The target is a 4Fe-4S dicluster domain-containing protein from Comamonadaceae.

Target sequence: MPDHLSKRTAVLPVIARNLCTGCGWCVAACPDHLLVLEVDGQRRKAAELPRPELCPGCGKCLPVCNFRAIRLVKRSAQVPAGGP

Starting minibinder sequence: GPPHNYQKLILRPFRDKNGKEYTMKILAHYDPYEPGILIIGFQLIDKNGNVLISYPIQLDLNKSDIKSIDDVDKIVEKAREIVKKELGLDLVQ

Here is the predicted structure of the unmutated complex.
Amino acid sequence: MPDHLSKRTAVLPVIARNLCTGCGWCVAACPDHLLVLEVDGQRRKAAELPRPELCPGCGKCLPVCNFRAIRLVKRSAQVPAGGP
Amino acid sequence: GPPHNYQKLILRPFRDKNGKEYTMKILAHYDPYEPGILIIGFQLIDKNGNVLISYPIQLDLNKSDIKSIDDVDKIVEKAREIVKKELGLDLVQ
Repeated sequence: MPDHLSKRTAVLPVIARNLCTGCGWCVAACPDHLLVLEVDGQRRKAAELPRPELCPGCGKCLPVCNFRAIRLVKRSAQVPAGGP
Repeated sequence: GPPHNYQKLILRPFRDKNGKEYTMKILAHYDPYEPGILIIGFQLIDKNGNVLISYPIQLDLNKSDIKSIDDVDKIVEKAREIVKKELGLDLVQ
């Protein structure tokens, strides 16, 4: 994908697992292929963003979710590095 | 059959034995990579908008009595069965 389309925003998608049905539309809509369907322990299959640092925050996953399971939230403040 | 990018949204009202009202919201679509697989997700929603359950269903159409996305009544019945098993609710029209 050309880098001029990879403008990073201040937001990331967050998936509410209790609202997600695992339909997969957000996975299909992600142009950078960063969303996956994941089963974790005894929980039902749901969408997940395993590498949020790679996500540009484009928001294309939000309008395709018919279950309102995705919110855009401000990126977390960085945890202070264990400096020098 | 329908195009692989086709999706179907189903909204069905139900009541329980006490007359309490619910909406079942179902989204179904064919797996874009595996044409014999139907992907279904549903929510059961009460009158106040609370989501009581969100549930994934993946069906192999060769092994199921559901043979297409257009088998709406069978898809709804599958979701009703899951609600009964998971929540103990007998949903009626």

Every structure and binding outcome here is a prediction from a modelled interface, not a measurement.

## Round 1: Q7F and Q43V

In the starting design, our first baseline, binder Gln7 rests against target Trp25. Binder Gln43 hydrogen-bonds to the backbone of target Leu19 and Phe67 and also lies against Phe67.

Swapping both is predicted to weaken binding. The variant has no reliable bound pose, so its contacts are unknown. Valine's side chain cannot form hydrogen bonds, a plausible cost, but either swap could be responsible.

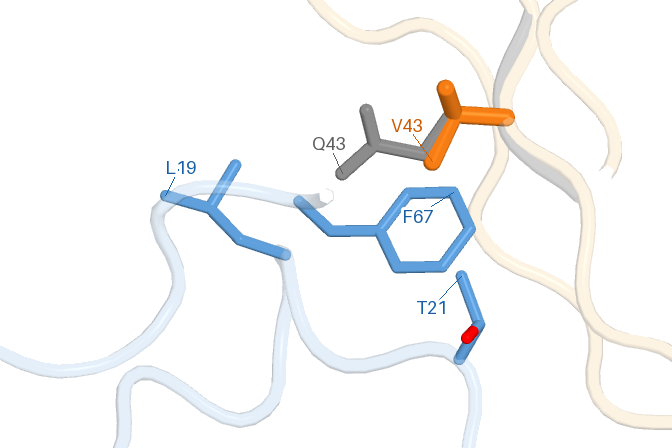
Q43V, overlaid on the baseline pose near target Leu19, Thr21 and Phe67, with the old side chain gray, the new one orange and target residues blue. In every panel, a dashed line is a polar contact in that particular model; the text counts only contacts that most of the models share.

## Round 2: E86R

Glu86, on the binder's helix, only grazes target Arg44.

Reversing its charge is predicted to be damaging, and no convincing complex emerges. Charges act over a distance, so the swap may replace attraction to that target arginine with repulsion.

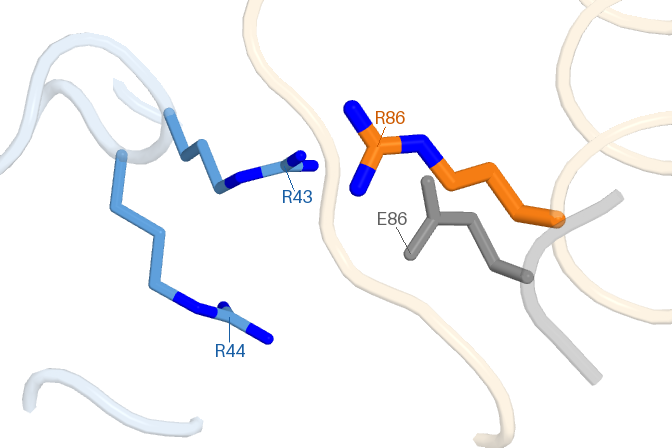
E86R beside target Arg43 and Arg44.

## Round 3: Q7H, K25Y, I39V and I53W

Binder Lys25 hydrogen-bonds to the backbone of target Asn66 and lies against Asn66 and Phe67. Binder Gln7 and Ile39 contact target Trp25 and Cys23, respectively, while binder Ile53 brushes target Arg44.

The set is predicted to diminish binding. Without a dependable pose, loss of the lysine's hydrogen bond is only one candidate explanation.

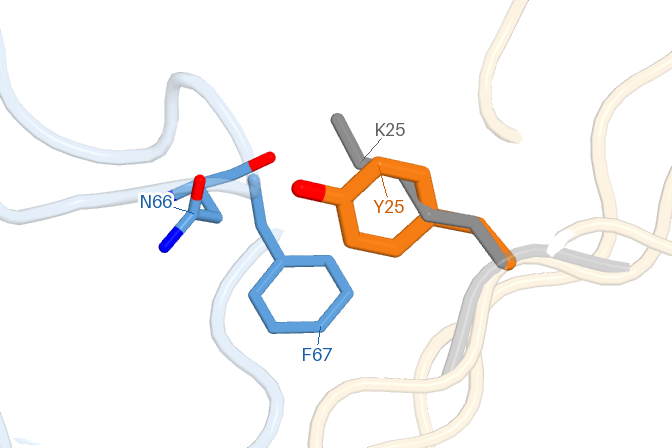
K25Y, overlaid on the baseline pose beside target Asn66 and Phe67.

## Round 4: N5V and K25L

Asn5, in a binder loop, skims target Trp25. Lys25, on the binder's second strand, bonds to the target backbone at Asn66.

This pair is predicted to weaken binding and leaves the binder's placement uncertain. Leucine offers hydrocarbon for packing but lacks lysine's amino group, which may matter here.

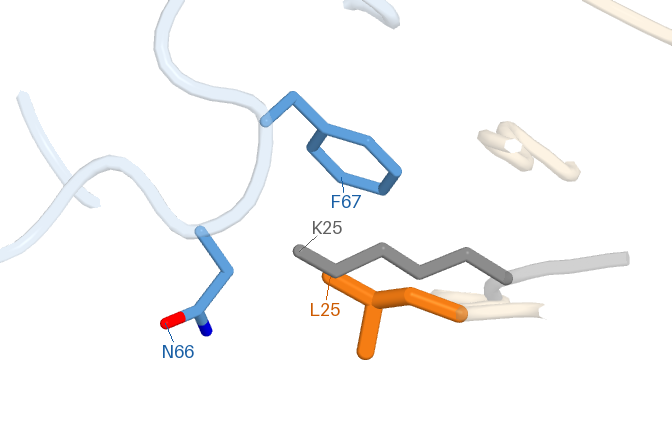
K25L beside target Asn66 and Phe67.

## Round 5: G41A, Y55H and P56S

Gly41, on the binder's third strand, hardly reaches target Thr21 and Phe67. On its fourth strand, Tyr55 lies against target Arg44, and Pro56 against target Arg44 and Lys45.

Together the swaps are predicted to strengthen binding, and all three enter the baseline. Binder Ala41 meets target Cys23 and Phe67, and binder His29 gains packing against Cys23. Binder Ser56 hydrogen-bonds to the backbone of target Thr21 through both its backbone and its side chain, while binder His55 only brushes target Thr21 and Arg43.

Replacing proline frees a backbone NH for bonding, and alanine's methyl probably fills a small gap, though neither effect is isolated.

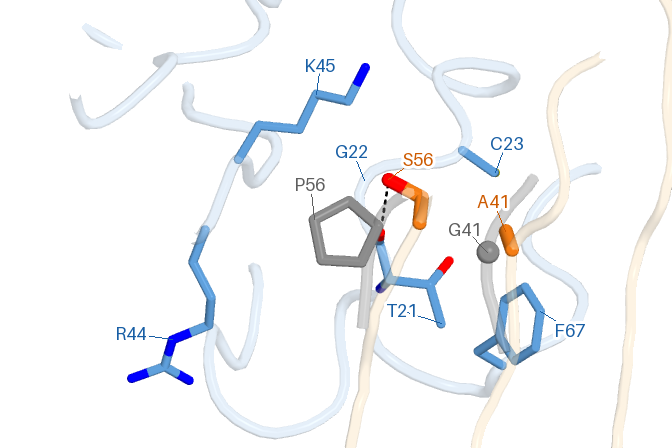
P56S and G41A with target Thr21, Gly22, Cys23, Arg44, Lys45 and Phe67.

## Round 6: K25R, I39M and V51A

Binder Lys25 bonds to target Asn66 and contacts Phe67. Binder Ile39 now just grazes target Cys23, and binder Val51 rests on target Leu19.

The combination is predicted to be damaging. Binder Arg25 still contacts target Phe67, but loses the hydrogen bond and sits near the like charge of target Arg68. Binder Met39 scarcely reaches target Lys45, and binder Ala51 only skims target Asn18 and Leu19. Binder Leu27 also loses contact with target Asn66, as does binder His29 with target Cys23. Repulsion, lost bonds and thinner packing may all contribute.

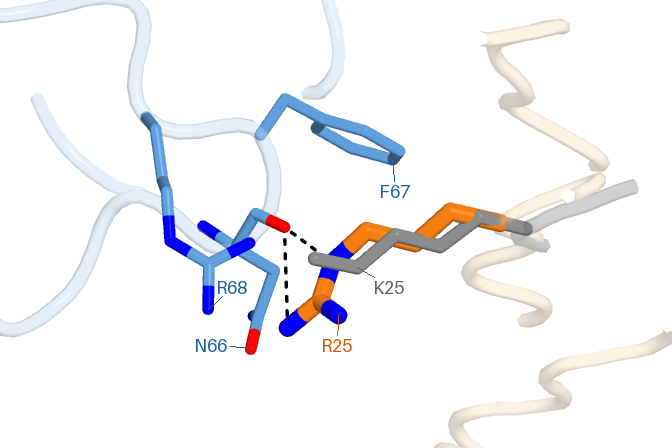
K25R with target Asn66, Phe67 and Arg68.

## Round 7: S54P

Ser54, on the binder's fourth strand, hydrogen-bonds to the backbone of target Asn18 and Leu19 and contacts Leu19 and Thr21.

This single swap is predicted to boost binding greatly, and it joins the baseline. Binder Pro54 gives up those hydrogen bonds and nestles against target Leu19, Cys20 and Thr21, while binder Ser56 gains a bond to the backbone of target Gly22. The rigid ring probably fits this target loop and steadies the neighboring binder backbone. Shape, it seems, can be worth more than hydrogen bonds.

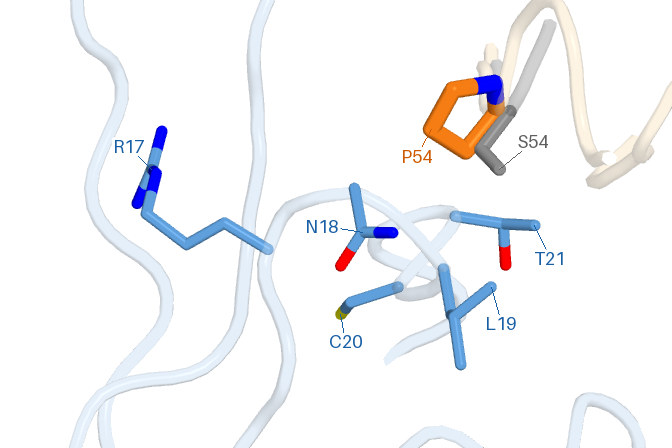
S54P beside target Arg17, Asn18, Leu19, Cys20 and Thr21.

## Round 8: H29E, V51A, P54I and S56N

Binder His29 bonds to the backbone of target Cys23 and contacts Cys23 and Trp25. Binder Val51 and Pro54 together cover target Leu19 through Thr21, and binder Ser56 bonds to target Thr21 and Gly22.

These swaps are predicted to weaken binding sharply, with no trustworthy pose. Disturbing so much of the grip on one target segment is the likely cause, but the blame cannot be divided.

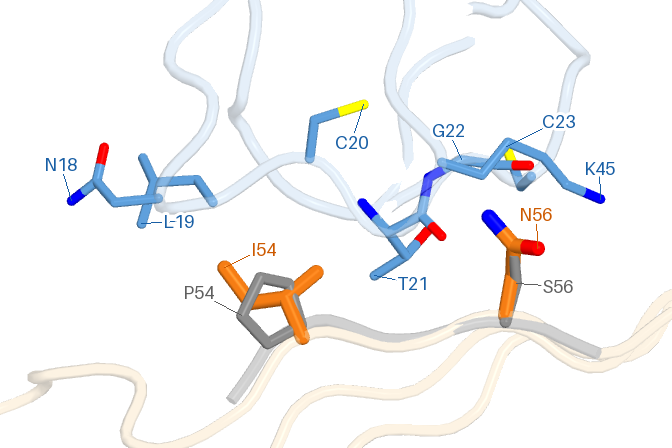
P54I and S56N, overlaid on the baseline pose near target Asn18 through Cys23 and Lys45.

## Round 9: R15K

Arg15, on the binder's first strand, has no lasting contact with the target.

The swap is predicted to be tolerated, with essentially no change, and the baseline keeps arginine. Lysine makes no stable contact either and preserves the charge, which probably explains the result.

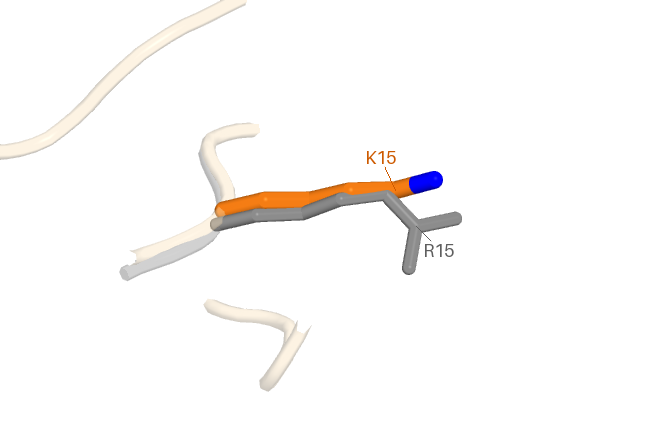
R15K, with no target residue close enough to show.

## Round 10: P3S, K8R, P13K and I45F

Binder Pro3 lies in a loop, Lys8 and Pro13 on the first strand, and Ile45 on the third. None consistently touches the target.

The group is predicted to be advantageous and is carried forward. The new residues make no persistent target contacts either, although binder Pro54 now also reaches target Asn18. An indirect effect on the fold is possible, but the contacts do not really explain the gain.

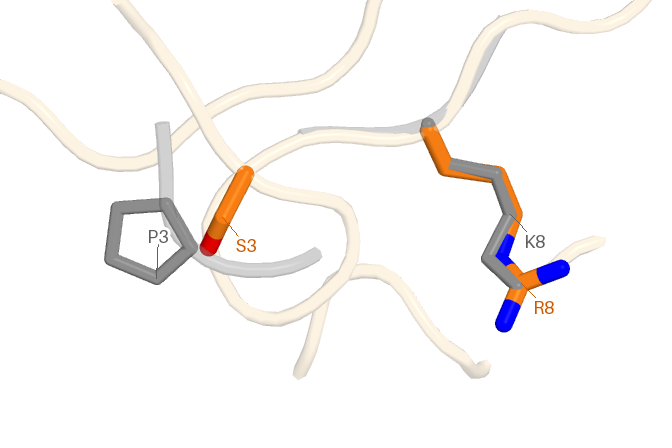
P3S and K8R, with no target residue near enough to draw.

## Round 11: L9F, I39V, F42T and S56W

Binder Leu9 grazes target Asn66, binder Ile39 skims target Cys23, and binder Phe42 brushes target Thr21 and Phe67. Binder Ser56 bonds to the target backbone at Thr21 and Gly22.

The set is predicted to be severely damaging, and the binder cannot be placed reliably. Tryptophan may be too bulky where serine approaches the target so closely, though the other swaps could contribute.

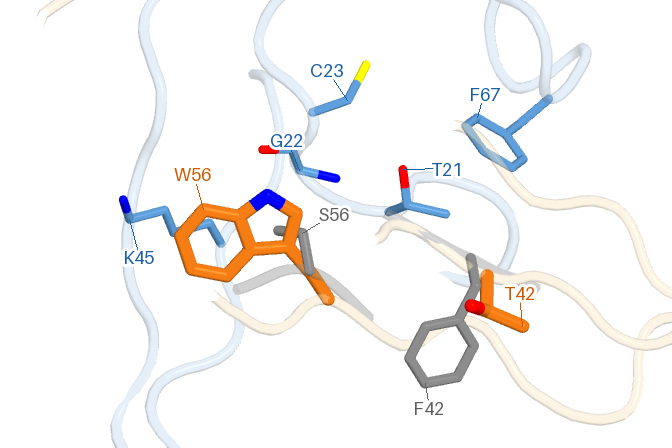
S56W and F42T with target Thr21, Gly22, Cys23, Lys45 and Phe67.

## Round 12: P2R, Q7L, K25Q and I39M

Binder Pro2 has no regular target partner, and binder Ile39 lightly touches target Cys23. Binder Gln7 now hydrogen-bonds to target Trp25, as binder Lys25 does to target Asn66.

Changing all four is predicted to diminish binding greatly. No clear pose remains to explain why, but leucine cannot reproduce the bond to the target tryptophan, and glutamine may be a poor stand-in for the longer, charged lysine.

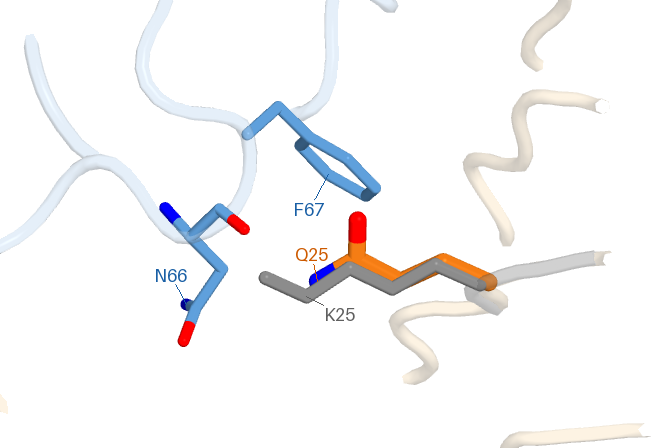
K25Q, overlaid on the baseline pose beside target Asn66 and Phe67.

## Round 13: H29Q and Q43E

Both binder residues hydrogen-bond to the target backbone: His29 at target Cys23, and Gln43 at target Leu19 and Phe67.

The pair is predicted to weaken binding substantially and yields no credible complex. Glutamate resembles glutamine in shape but cannot donate hydrogen bonds to backbone carbonyls, while glutamine lacks histidine's flat ring for packing. Either difference could account for the loss.

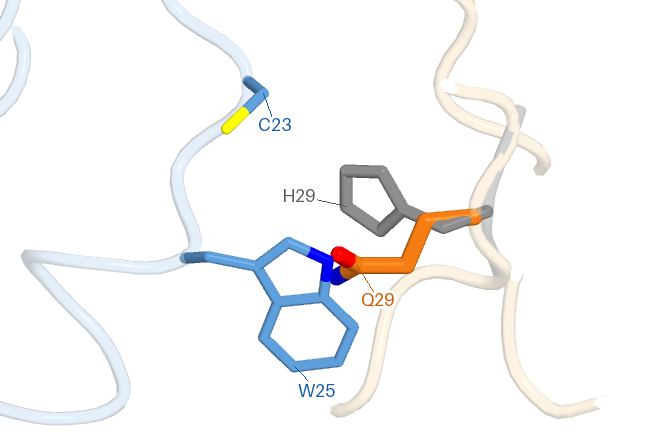
H29Q, overlaid on the baseline pose beside target Cys23 and Trp25.

## Round 14: L9I and Y33F

Binder Leu9 just reaches target Asn66, and Tyr33, in a binder loop, rests on Ala28 in a target helix.

These swaps are predicted to strengthen binding, and both join the baseline. The contacts stay the same, so they offer no clear explanation. Phenylalanine may suit the nonpolar alanine better, and isoleucine generally favors strands.

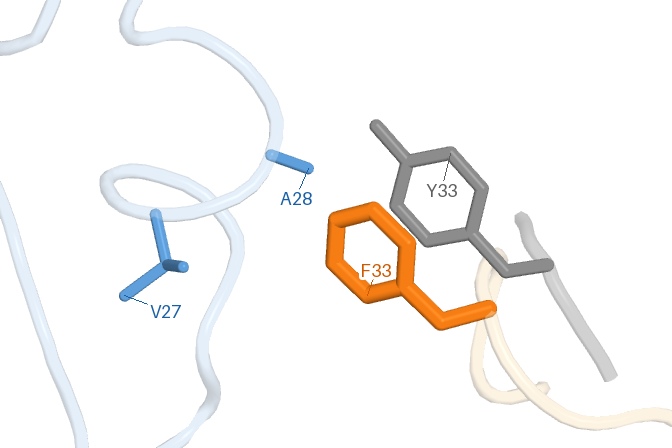
Y33F beside target Val27 and Ala28.

## Round 15: P32K

Pro32, in the same binder loop, sits against target Trp25.

Lysine here is predicted to be highly damaging, leaving no well-defined pose. Proline stacks well on aromatic rings and stiffens loops, and a flexible, charged side chain probably sacrifices both benefits.

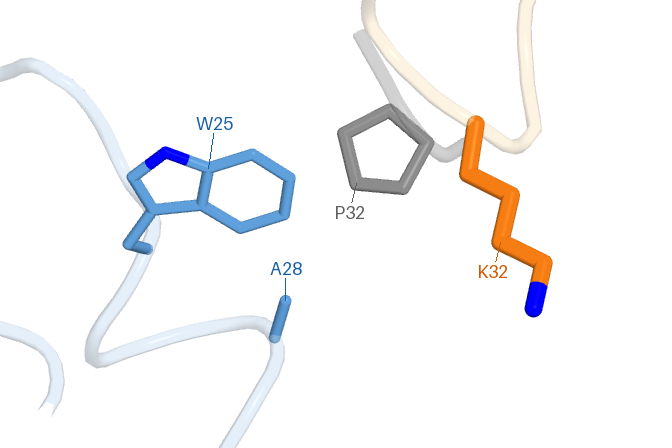
P32K, overlaid on the baseline pose near target Trp25 and Ala28.

## Round 16: Q7N, H55K and L59I

Binder Gln7 hydrogen-bonds to target Trp25, binder His55 now lies against target Arg43, and binder Leu59 grazes target Gln42.

The trio is predicted to diminish binding, so the baseline stands. Binder Asn7 touches target Trp25 without the bond, binder Lys55 puts positive charge near target Arg43, and binder Ile59 still only grazes target Gln42. Binder Tyr6 and Pro32 lose their packing on the tryptophan, and binder Ser56 loses its bond to target Gly22. Shorter reach and charge repulsion are plausible causes.

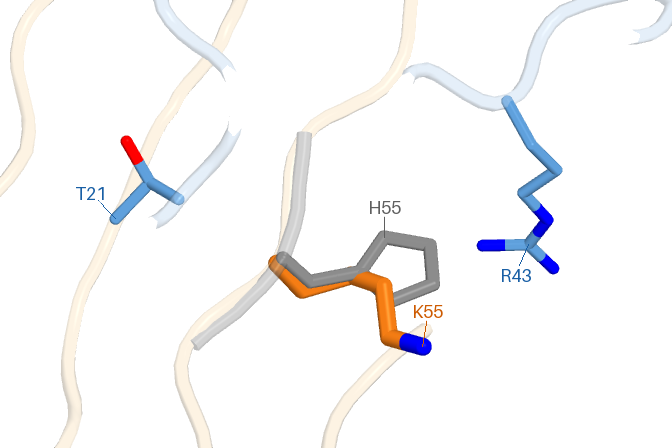
H55K beside target Thr21 and Arg43.

## What this target wants

The best design is the baseline from round 14, carrying P3S, K8R, L9I, P13K, Y33F, G41A, I45F, S54P, Y55H and P56S. It has a confidently modelled interface and is predicted to bind far better than the start.

Final sequence: GPSHNYQRIILRKFRDKNGKEYTMKILAHYDPFEPGILIIAFQLFDKNGNVLIPHSIQLDLNKSDIKSIDDVDKIVEKAREIVKKELGLDLVQ

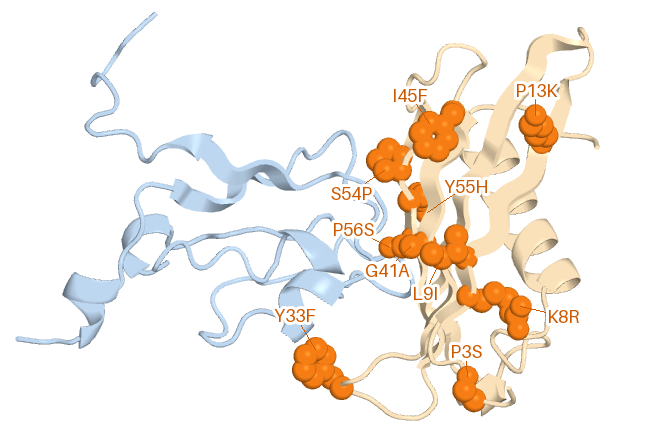
The whole final complex, with the target pale blue, the binder pale orange and side chains that differ from the start as orange spheres.

The predictions favor a close fit to the target loop from Asn18 to Cys23. On the binder, that means rigid Pro54, the clearest single gain, along with small, hydrogen-bonding Ser56 and compact, nonpolar Ala41 and Val51.

They also favor side chains that can donate hydrogen bonds to the target backbone, namely binder Lys25, His29 and Gln43, with binder Leu27 supplying nonpolar packing nearby. On the target helix, Trp25 is served by binder Tyr6, hydrogen-bonding Gln7 and the ring of Pro32, while aromatic binder Phe33 covers target Ala28. Binder Ile39, His55, Ser56, Ile57 and Gln58 engage the target loop from Gln42 to Arg44.

The predictions argue against new positive charge near target Arg43, Arg44 or Arg68, against bulk at binder position 56, and against removing binder Pro32 or the hydrogen-bond donors. The evidence is firmest at binder positions 32, 54 and 86, each changed alone; the other preferences are inferred from grouped swaps and modelled contacts.